Researcher: The target is a BrnT family toxin from Burkholderiaceae: MEIEFDPAKDAGNRRKHGVSLAVAAELNWRAAQVEADDRFDYEEDRFIGYAPLGERVYCVAFTYRGDAVRIISLRKANRREVQRYEQQT

The starting nanobody, numbered sequentially along its chain, is: QVQLVESGGGLVQPGGSLRLSCAASGFTMYDSFMTWVRQAPGKGPEWIAVIREEIVVGRTDSTKGRFTISRDNAKNTLYLQMTSLKPEDTALYYCAKLNIRRKTLDYRGPGTQVTVSS

Computed backbone of the complex, before any changes:
């Protein structure tokens, strides 16, 4: 699975959320819970995933670009999202 | 030549479990967007889940927590594990190869019937 991201969006994500988009490559995608994002932009389909890395759950927004997974944003999941993730695991 | 063949359907009581299989030939499932769809009588098709490589996209509503999509790459076979079955899950279940960009199905199987009744 190929992970990619825009360096400018990575810089923004690090500023806003304190997390590099590169961390998405370390997520446990096999354990991810992924939904299509109804709020997608006109020009792309977007997905929202909740996936663990160690003891923490992350929220990743991504799209497919060809065969690659292009990371749009990445942040730690909030408590409500963690509880929802754990109920479905 | 592409083929998808489902199996594992049948009659089951409420609360029961079934595992559906979809054997593929003519392409590698791992590299494809694969989906399970169900069609109940008098209703439109309902997407259950999508898988590609390591990523599973599931629905968050009617089948959440009860249905699990998976794949065996060595057998080029897609699975749907269904638990806690309800009468409203009665439908024709089929697997398909999805074209994500066009939002269309490139290929689909003939389906396997699941009937949940007392």
């Amino acid at each position: 699975m190929e992970i990619e991201f825009d360096p400018a969006k990575d810089a923004g994500n690090r500023r806003k959320h304190g997390v590099s988009l590169a961390v998405a490559a370390e997520l446990n995608w096999r354990a991810a819970q992924v939904e299509a994002d109804d709020r997608f932009d006109y020009e792309e389909d977007r997905f929202i995933g909740y996936a663990p890395l160690g003891e923490r759950v992350y929220c990743v927004a991504f799209t497919y670009r060809g065969d690659a997974v292009r990371i749009i944003s990445l942040r730690k999941a909030n408590r409500r999202e963690v509880q929802r993730y754990e109920q479905q695991t | 030549q592409v083929q998808l063949v489902e199996s594992g359907g049948g009659l089951v009581q409420p609360g029961g479990s079934l595992r559906l299989s979809c054997a593929a030939s003519g392409f590698t499932m791992y590299d494809s967007f694969m989906t399970w769809v169900r069609q109940a009588p008098g209703k439109g098709p309902e997407w259950i889940a999508v898988i590609r490589e390591e990523i599973v996209v599931g629905r968050t509503d009617s089948t959440k927590g009860r249905f699990t999509i998976s794949r065996d790459n060595a057998k080029n076979t897609l699975y749907l594990q269904m638990t806690s079955l309800k009468p409203e899950d009665t439908a024709l279940y089929y697997c398909a190869k999805l074209n994500i960009r066009r939002k269309t199905l490139d290929y689909r199987g003939p389906g396997t019937q699941v009937t949940v009744s007392s």

Modeller: Every structure and binding outcome here is a computed prediction, not a measurement.

Researcher: The binder's D31, in CDR1, has no steady target contact, and E53, in CDR2, rests on target M1. Before I order D31S with E53D, do they hurt binding?

Modeller: No, they are predicted to help, and this mutant becomes the parent. S31 grazes target D67 and D53 keeps M1. Binder F33 gains target F47, while binder R52 trades its D67 salt bridge for packing on Y64. Less negative charge near D67 may help, but neither substitution is tested alone.

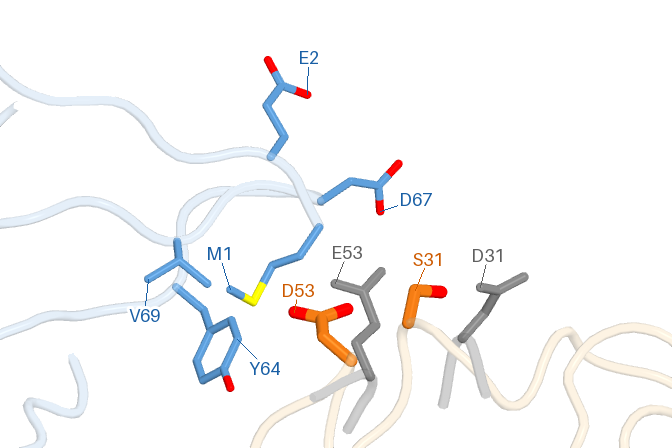
D31S and E53D near target M1 and D67, with old side chains gray, new ones orange and target residues blue. Only one of the repeated predictions is pictured each time, with dashes for its possible hydrogen bonds; the text counts only contacts that most of the models share.

Researcher: In CDR2, I55 touches target M1, W29 and F62, and V57 touches V34, F47 and Y64. After I55W and V57S, how well does it bind?

Modeller: Far less well, by prediction. No reliable pose emerges. Tryptophan may crowd this hydrophobic patch, while serine may cover too little of it.

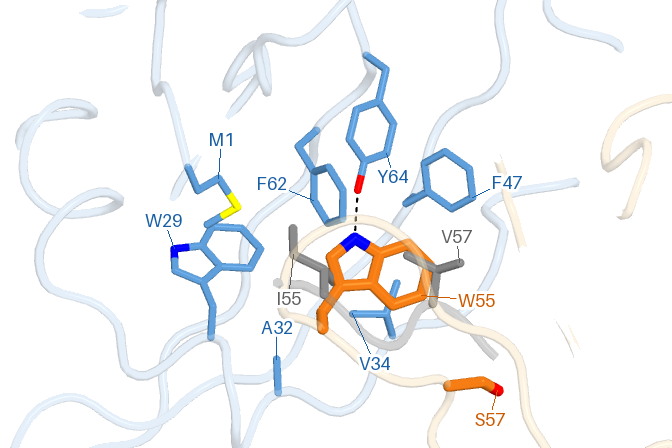
I55W and V57S with target W29, V34, F47 and F62.

Researcher: R52, in CDR2, lies against target Y64 and makes hydrogen bonds to it and to the G66 backbone. What does R52Y do to affinity?

Modeller: It sharply reduces predicted affinity, leaving the binder's placement uncertain. A rigid tyrosine may be unable to reproduce arginine's bond to that loop.

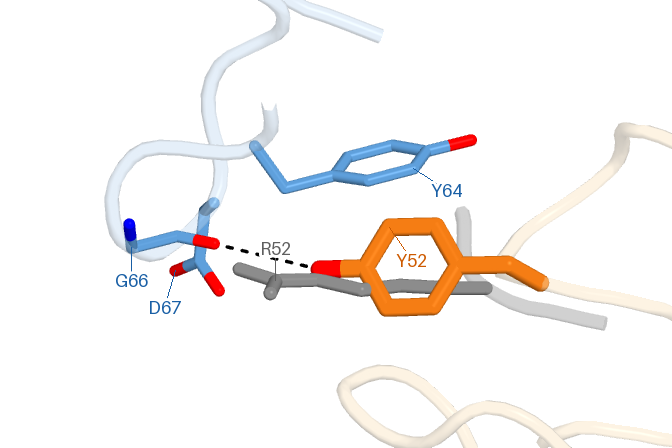
R52Y beside target Y64, G66 and D67.

Researcher: Briefly: R52H with I55F, changing the contacts with target Y64 and G66 and with M1, W29 and F62?

Modeller: Modelled binding is severely impaired, with no dependable pose. Histidine's shorter reach or phenylalanine's bulk could be responsible.

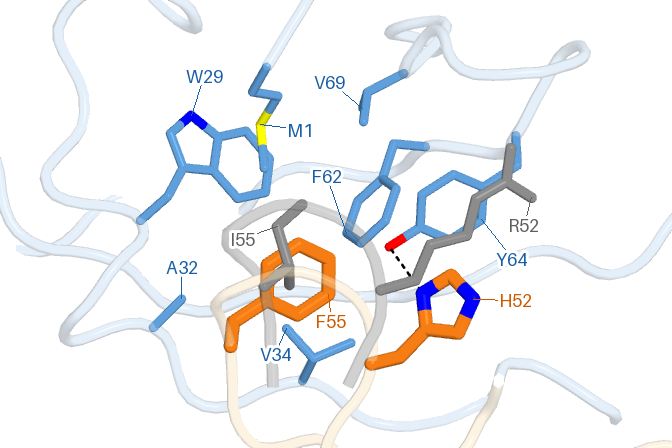
R52H and I55F with target W29, F62 and Y64.

Researcher: Binder V57 sits on target V34, F47 and Y64. Would ordering V57I cost me binding?

Modeller: No, it is expected to help, and I57 joins the parent. It packs against V34 and F47, while binder I55 regains V34 and binder G58 recovers a backbone hydrogen bond to it. The extra carbon probably fits these strands more snugly while preserving valine's branching.

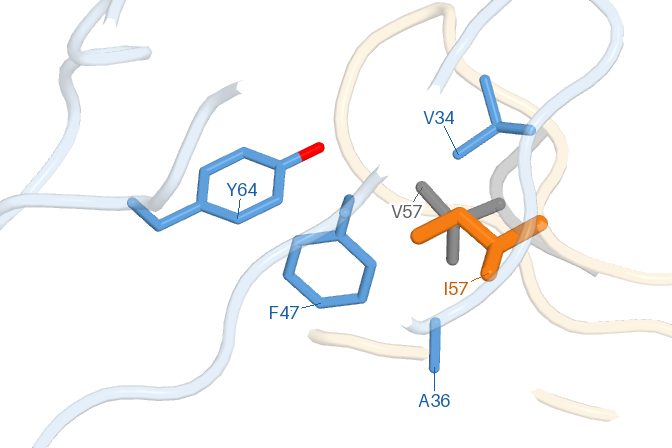
V57I among target V34, F47 and Y64.

Researcher: Binder R52 meets target Y64 and G66, and binder D53 meets M1. How well does the mutant with R52W and D53V bind?

Modeller: Predictions put it about level with the parent, which stays. W52 spreads over target Y64, D67, A68 and V69, and V53 touches M1 and D67. Added packing may offset the lost G66 hydrogen bond, although one substitution could be masking the other's cost.

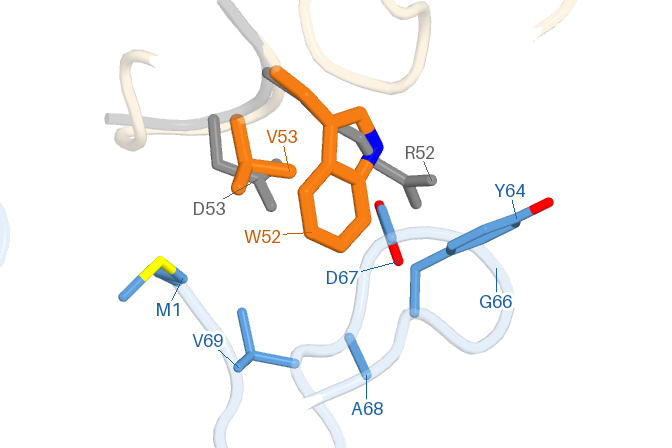
R52W and D53V with target M1, Y64, D67 and V69.

Researcher: What does R52N alone, at that same contact with target Y64 and G66, do to affinity?

Modeller: Computed affinity falls steeply, and no pose is trustworthy. Asparagine can form hydrogen bonds, but is probably too short to cover Y64 and reach G66.

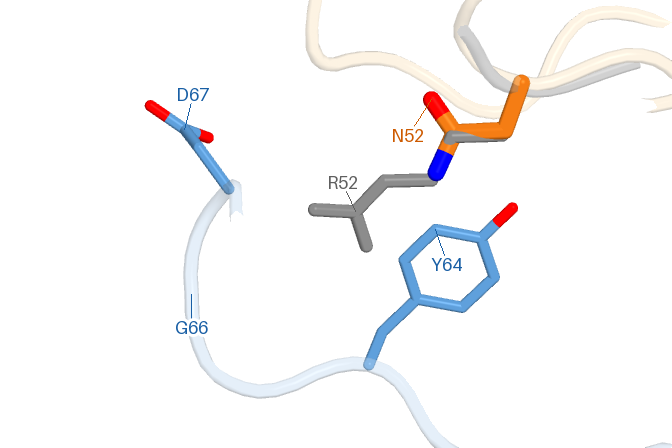
R52N near target Y64 and G66.

Researcher: F33, in CDR1, lies on target F47 and Y64, and binder R52 shares Y64. Briefly: F33Y with R52E, and binding?

Modeller: Greatly impaired in the prediction, with no settled placement. Glutamate may be repelled by target D67, and tyrosine's hydroxyl may suit the aromatic patch poorly. Their effects cannot be separated.

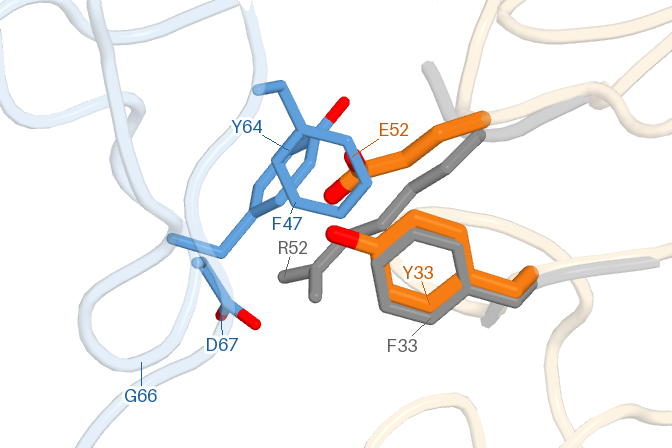
F33Y and R52E laid onto the parent's pose, with target F47, Y64 and D67.

Researcher: Binder I57 packs against target V34 and F47. Before I57M goes on the order sheet, does it hurt?

Modeller: Yes, predicted binding suffers. M57 touches both and also target Y64, so the contacts alone don't explain it. A flexible methionine may cost more to hold in place than a branched isoleucine.

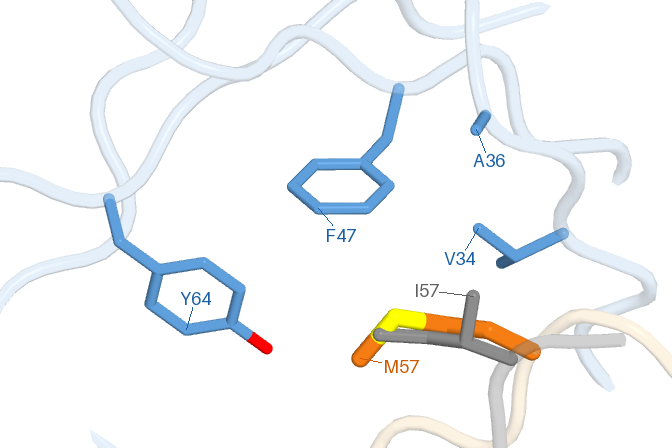
I57M with target V34, F47 and Y64.

Researcher: In CDR1, S31 brushes target D67 and F33 meets F47 and Y64. How is binding after S31R and F33I?

Modeller: It is expected to be much weaker, and the pose is unresolved. Isoleucine may miss the aromatic packing, or arginine may be too large at position 31.

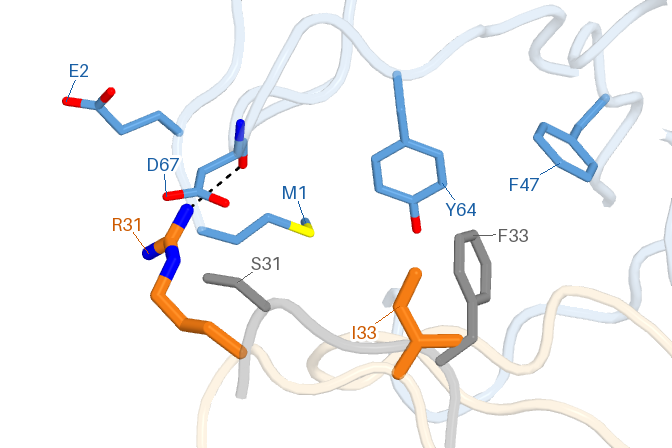
S31R and F33I near target F47, Y64 and D67.

Researcher: What happens to affinity with S31G and R52L, replacing the serine by target D67 and the arginine on Y64 and G66?

Modeller: Modelled affinity drops a long way, with no convincing pose. Leucine's side chain cannot bond to G66, and glycine may loosen CDR1, so either could contribute.

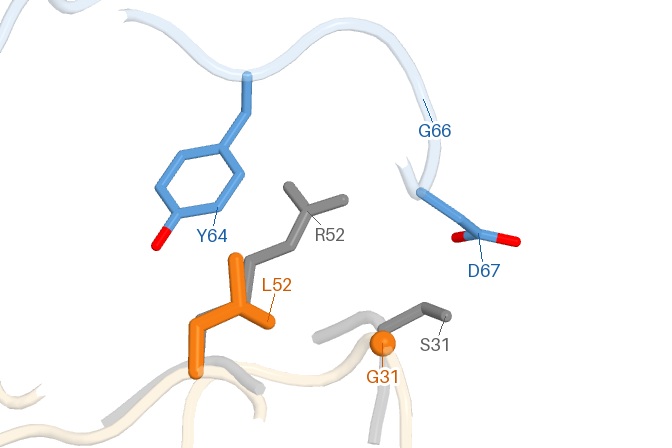
S31G and R52L beside target Y64, G66 and D67.

Researcher: G58, in CDR2, bonds backbone to backbone with target V34, and I100, in CDR3, rests on D45 and F47. In short: G58F with I100F?

Modeller: They impair predicted binding. F100 keeps the same partners, but F58 has no steady contact. Binder I55 also loses V34, though binder R59 gains a bond to the target's A32 backbone. I suspect the backbone pairing needs glycine, but the pair doesn't isolate that.

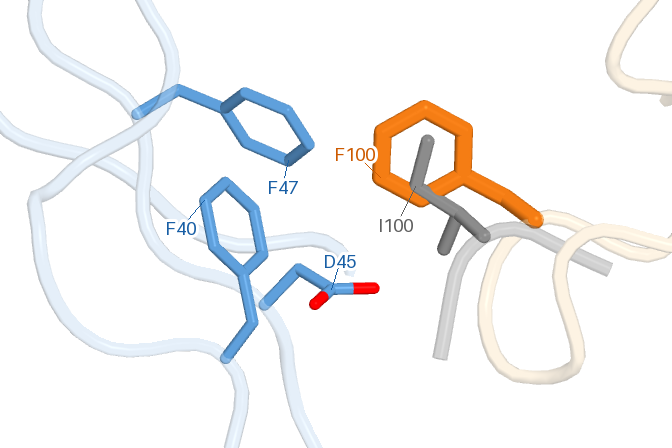
I100F with target F40, D45 and F47.

Researcher: If I order F33L by itself, replacing the ring against target F47 and Y64, does binding suffer?

Modeller: Yes, heavily, according to the prediction, and no reliable pose remains. Leucine is still hydrophobic, which suggests that these target rings favor phenylalanine's size and flat aromatic face.

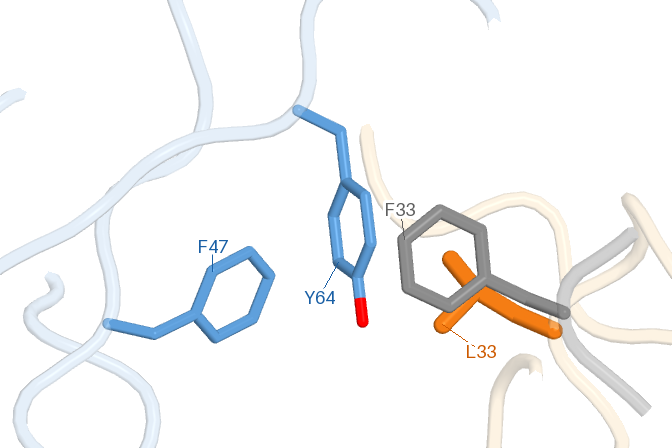
F33L beside target F47 and Y64.

Researcher: Binder D53 touches target M1. After D53L, how well does it bind?

Modeller: Far better, by prediction, and this becomes the parent. L53 keeps M1 and adds target Y64, D67 and A68. Binder E54 also gains M1, and binder I57 gains Y64. Leucine probably extends the hydrophobic contact while removing a negative charge near D67.

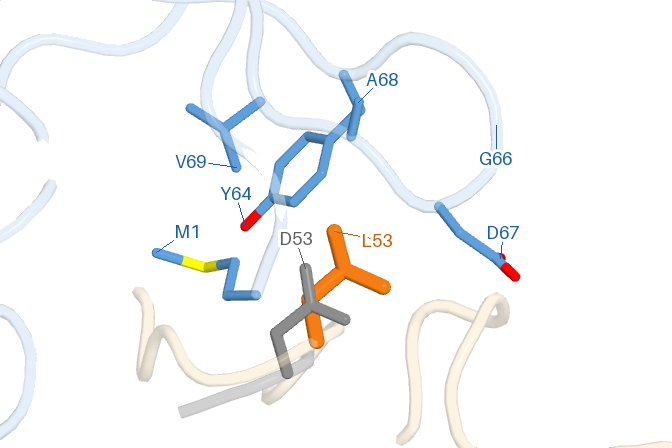
D53L among target M1, Y64, D67 and A68.

Researcher: Binder I55 now contacts target M1, W29, V34, F62, Y64 and V69, while I57 contacts V34, E35, F47 and Y64. What do I55R and I57F do to affinity?

Modeller: They greatly reduce computed affinity, and the binder has no clear placement. Burying arginine among hydrophobic residues is probably costly, and phenylalanine may not fit at 57.

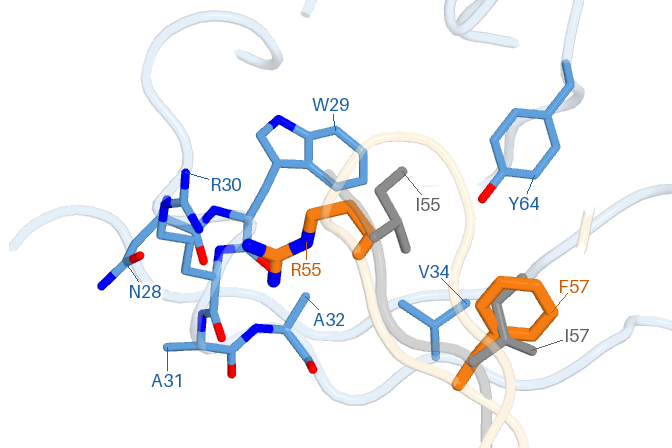
I55R and I57F laid onto the parent's pose, with target W29, V34 and Y64.

Researcher: Briefly: I57L alone, on that patch of target V34, E35, F47 and Y64?

Modeller: It impairs modelled binding. The pose shifts and L57 keeps only F47 and Y64. Binder L53 loses target A68, and binder I55 and G58 lose V34. Leucine matches isoleucine in size, so branching close to the backbone seems to matter.

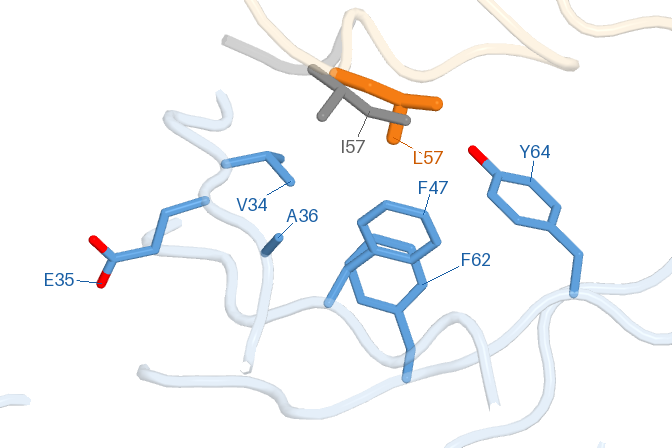
I57L with target V34, E35, F47 and Y64.

Researcher: E54, in CDR2, touches target M1 and forms a salt bridge with R30, while I57 covers the same strand patch. Before I order E54G with I57N, do they hurt?

Modeller: Yes, predicted binding suffers badly. G54 only skims R30. N57 packs on target Y64 and hydrogen bonds to it, but binder R52 loses its own bond there, and binder I55 loses V34 and F62. A polar contact probably cannot repay the lost packing and salt bridge.

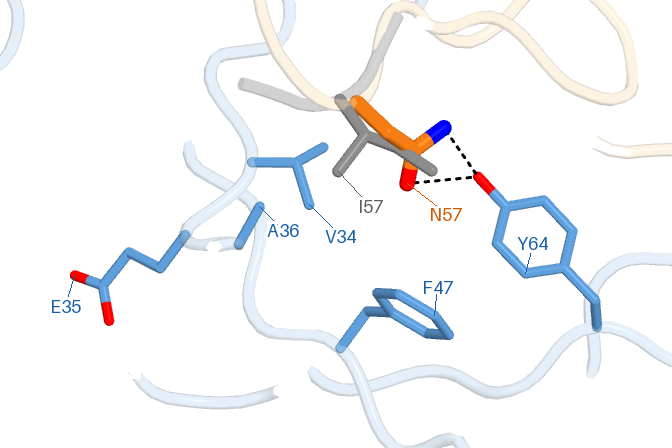
I57N near target V34, F47 and Y64.

Researcher: In CDR3, L98 has no steady target contact, while R101 bonds to the target's E43 backbone and forms a salt bridge with D45. How is binding after L98A and R101K?

Modeller: It is expected to be better, and both are kept. A98 still makes no steady contact. K101 forms a salt bridge with target D41, bonds to the Y42 backbone and uses its own backbone to bond to D45. Binder K103 gains a salt bridge with target D38. Lysine may fit this acidic loop better, though A98 could help indirectly.

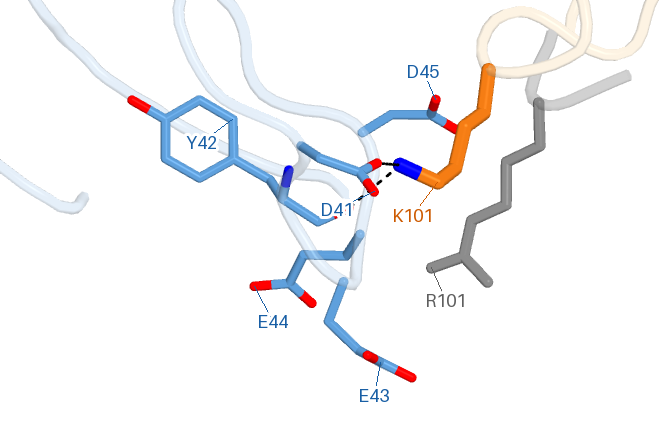
R101K along target D41, Y42, E43 and D45.

Researcher: Which design ranks best overall?

Modeller: That mutant, which is predicted to bind far better than the start and has a confidently modelled interface. It carries D31S, E53L, V57I, L98A and R101K: QVQLVESGGGLVQPGGSLRLSCAASGFTMYSSFMTWVRQAPGKGPEWIAVIRLEIVIGRTDSTKGRFTISRDNAKNTLYLQMTSLKPEDTALYYCAKANIKRKTLDYRGPGTQVTVSS

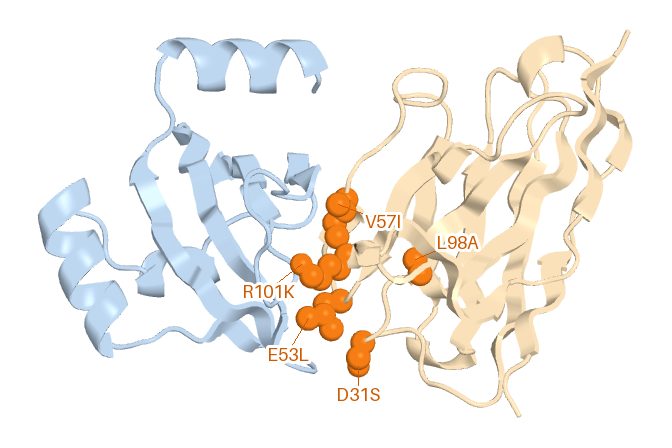
The whole final complex, with the target pale blue, the binder pale orange and side chains that differ from the start as orange spheres.

Researcher: What does this target want from a binder?

Modeller: The predictions favor a branched, hydrophobic CDR2. Binder L53 covers target M1, Y64 and A68, I55 sits among W29, V34 and F62, and I57 lies across V34 and F47. Beside these, they favor glycine at 58 for backbone pairing with target V34, phenylalanine at 33 against F47 and Y64, and arginine at 52 to reach the G66 backbone. Tryptophan at 52 holds level in its one pairing, with D53V. At the edges, the best design puts a small polar S31 by target D67, and lysines at 101 and 103 by target D41 and D38.

They argue against aspartate at binder position 53, leucine at 33, tyrosine or asparagine at 52, and methionine or leucine at 57. Aromatic or charged residues at 55, polar ones at 57 and bulk at 58 also look unfavorable, though that evidence comes only from paired substitutions.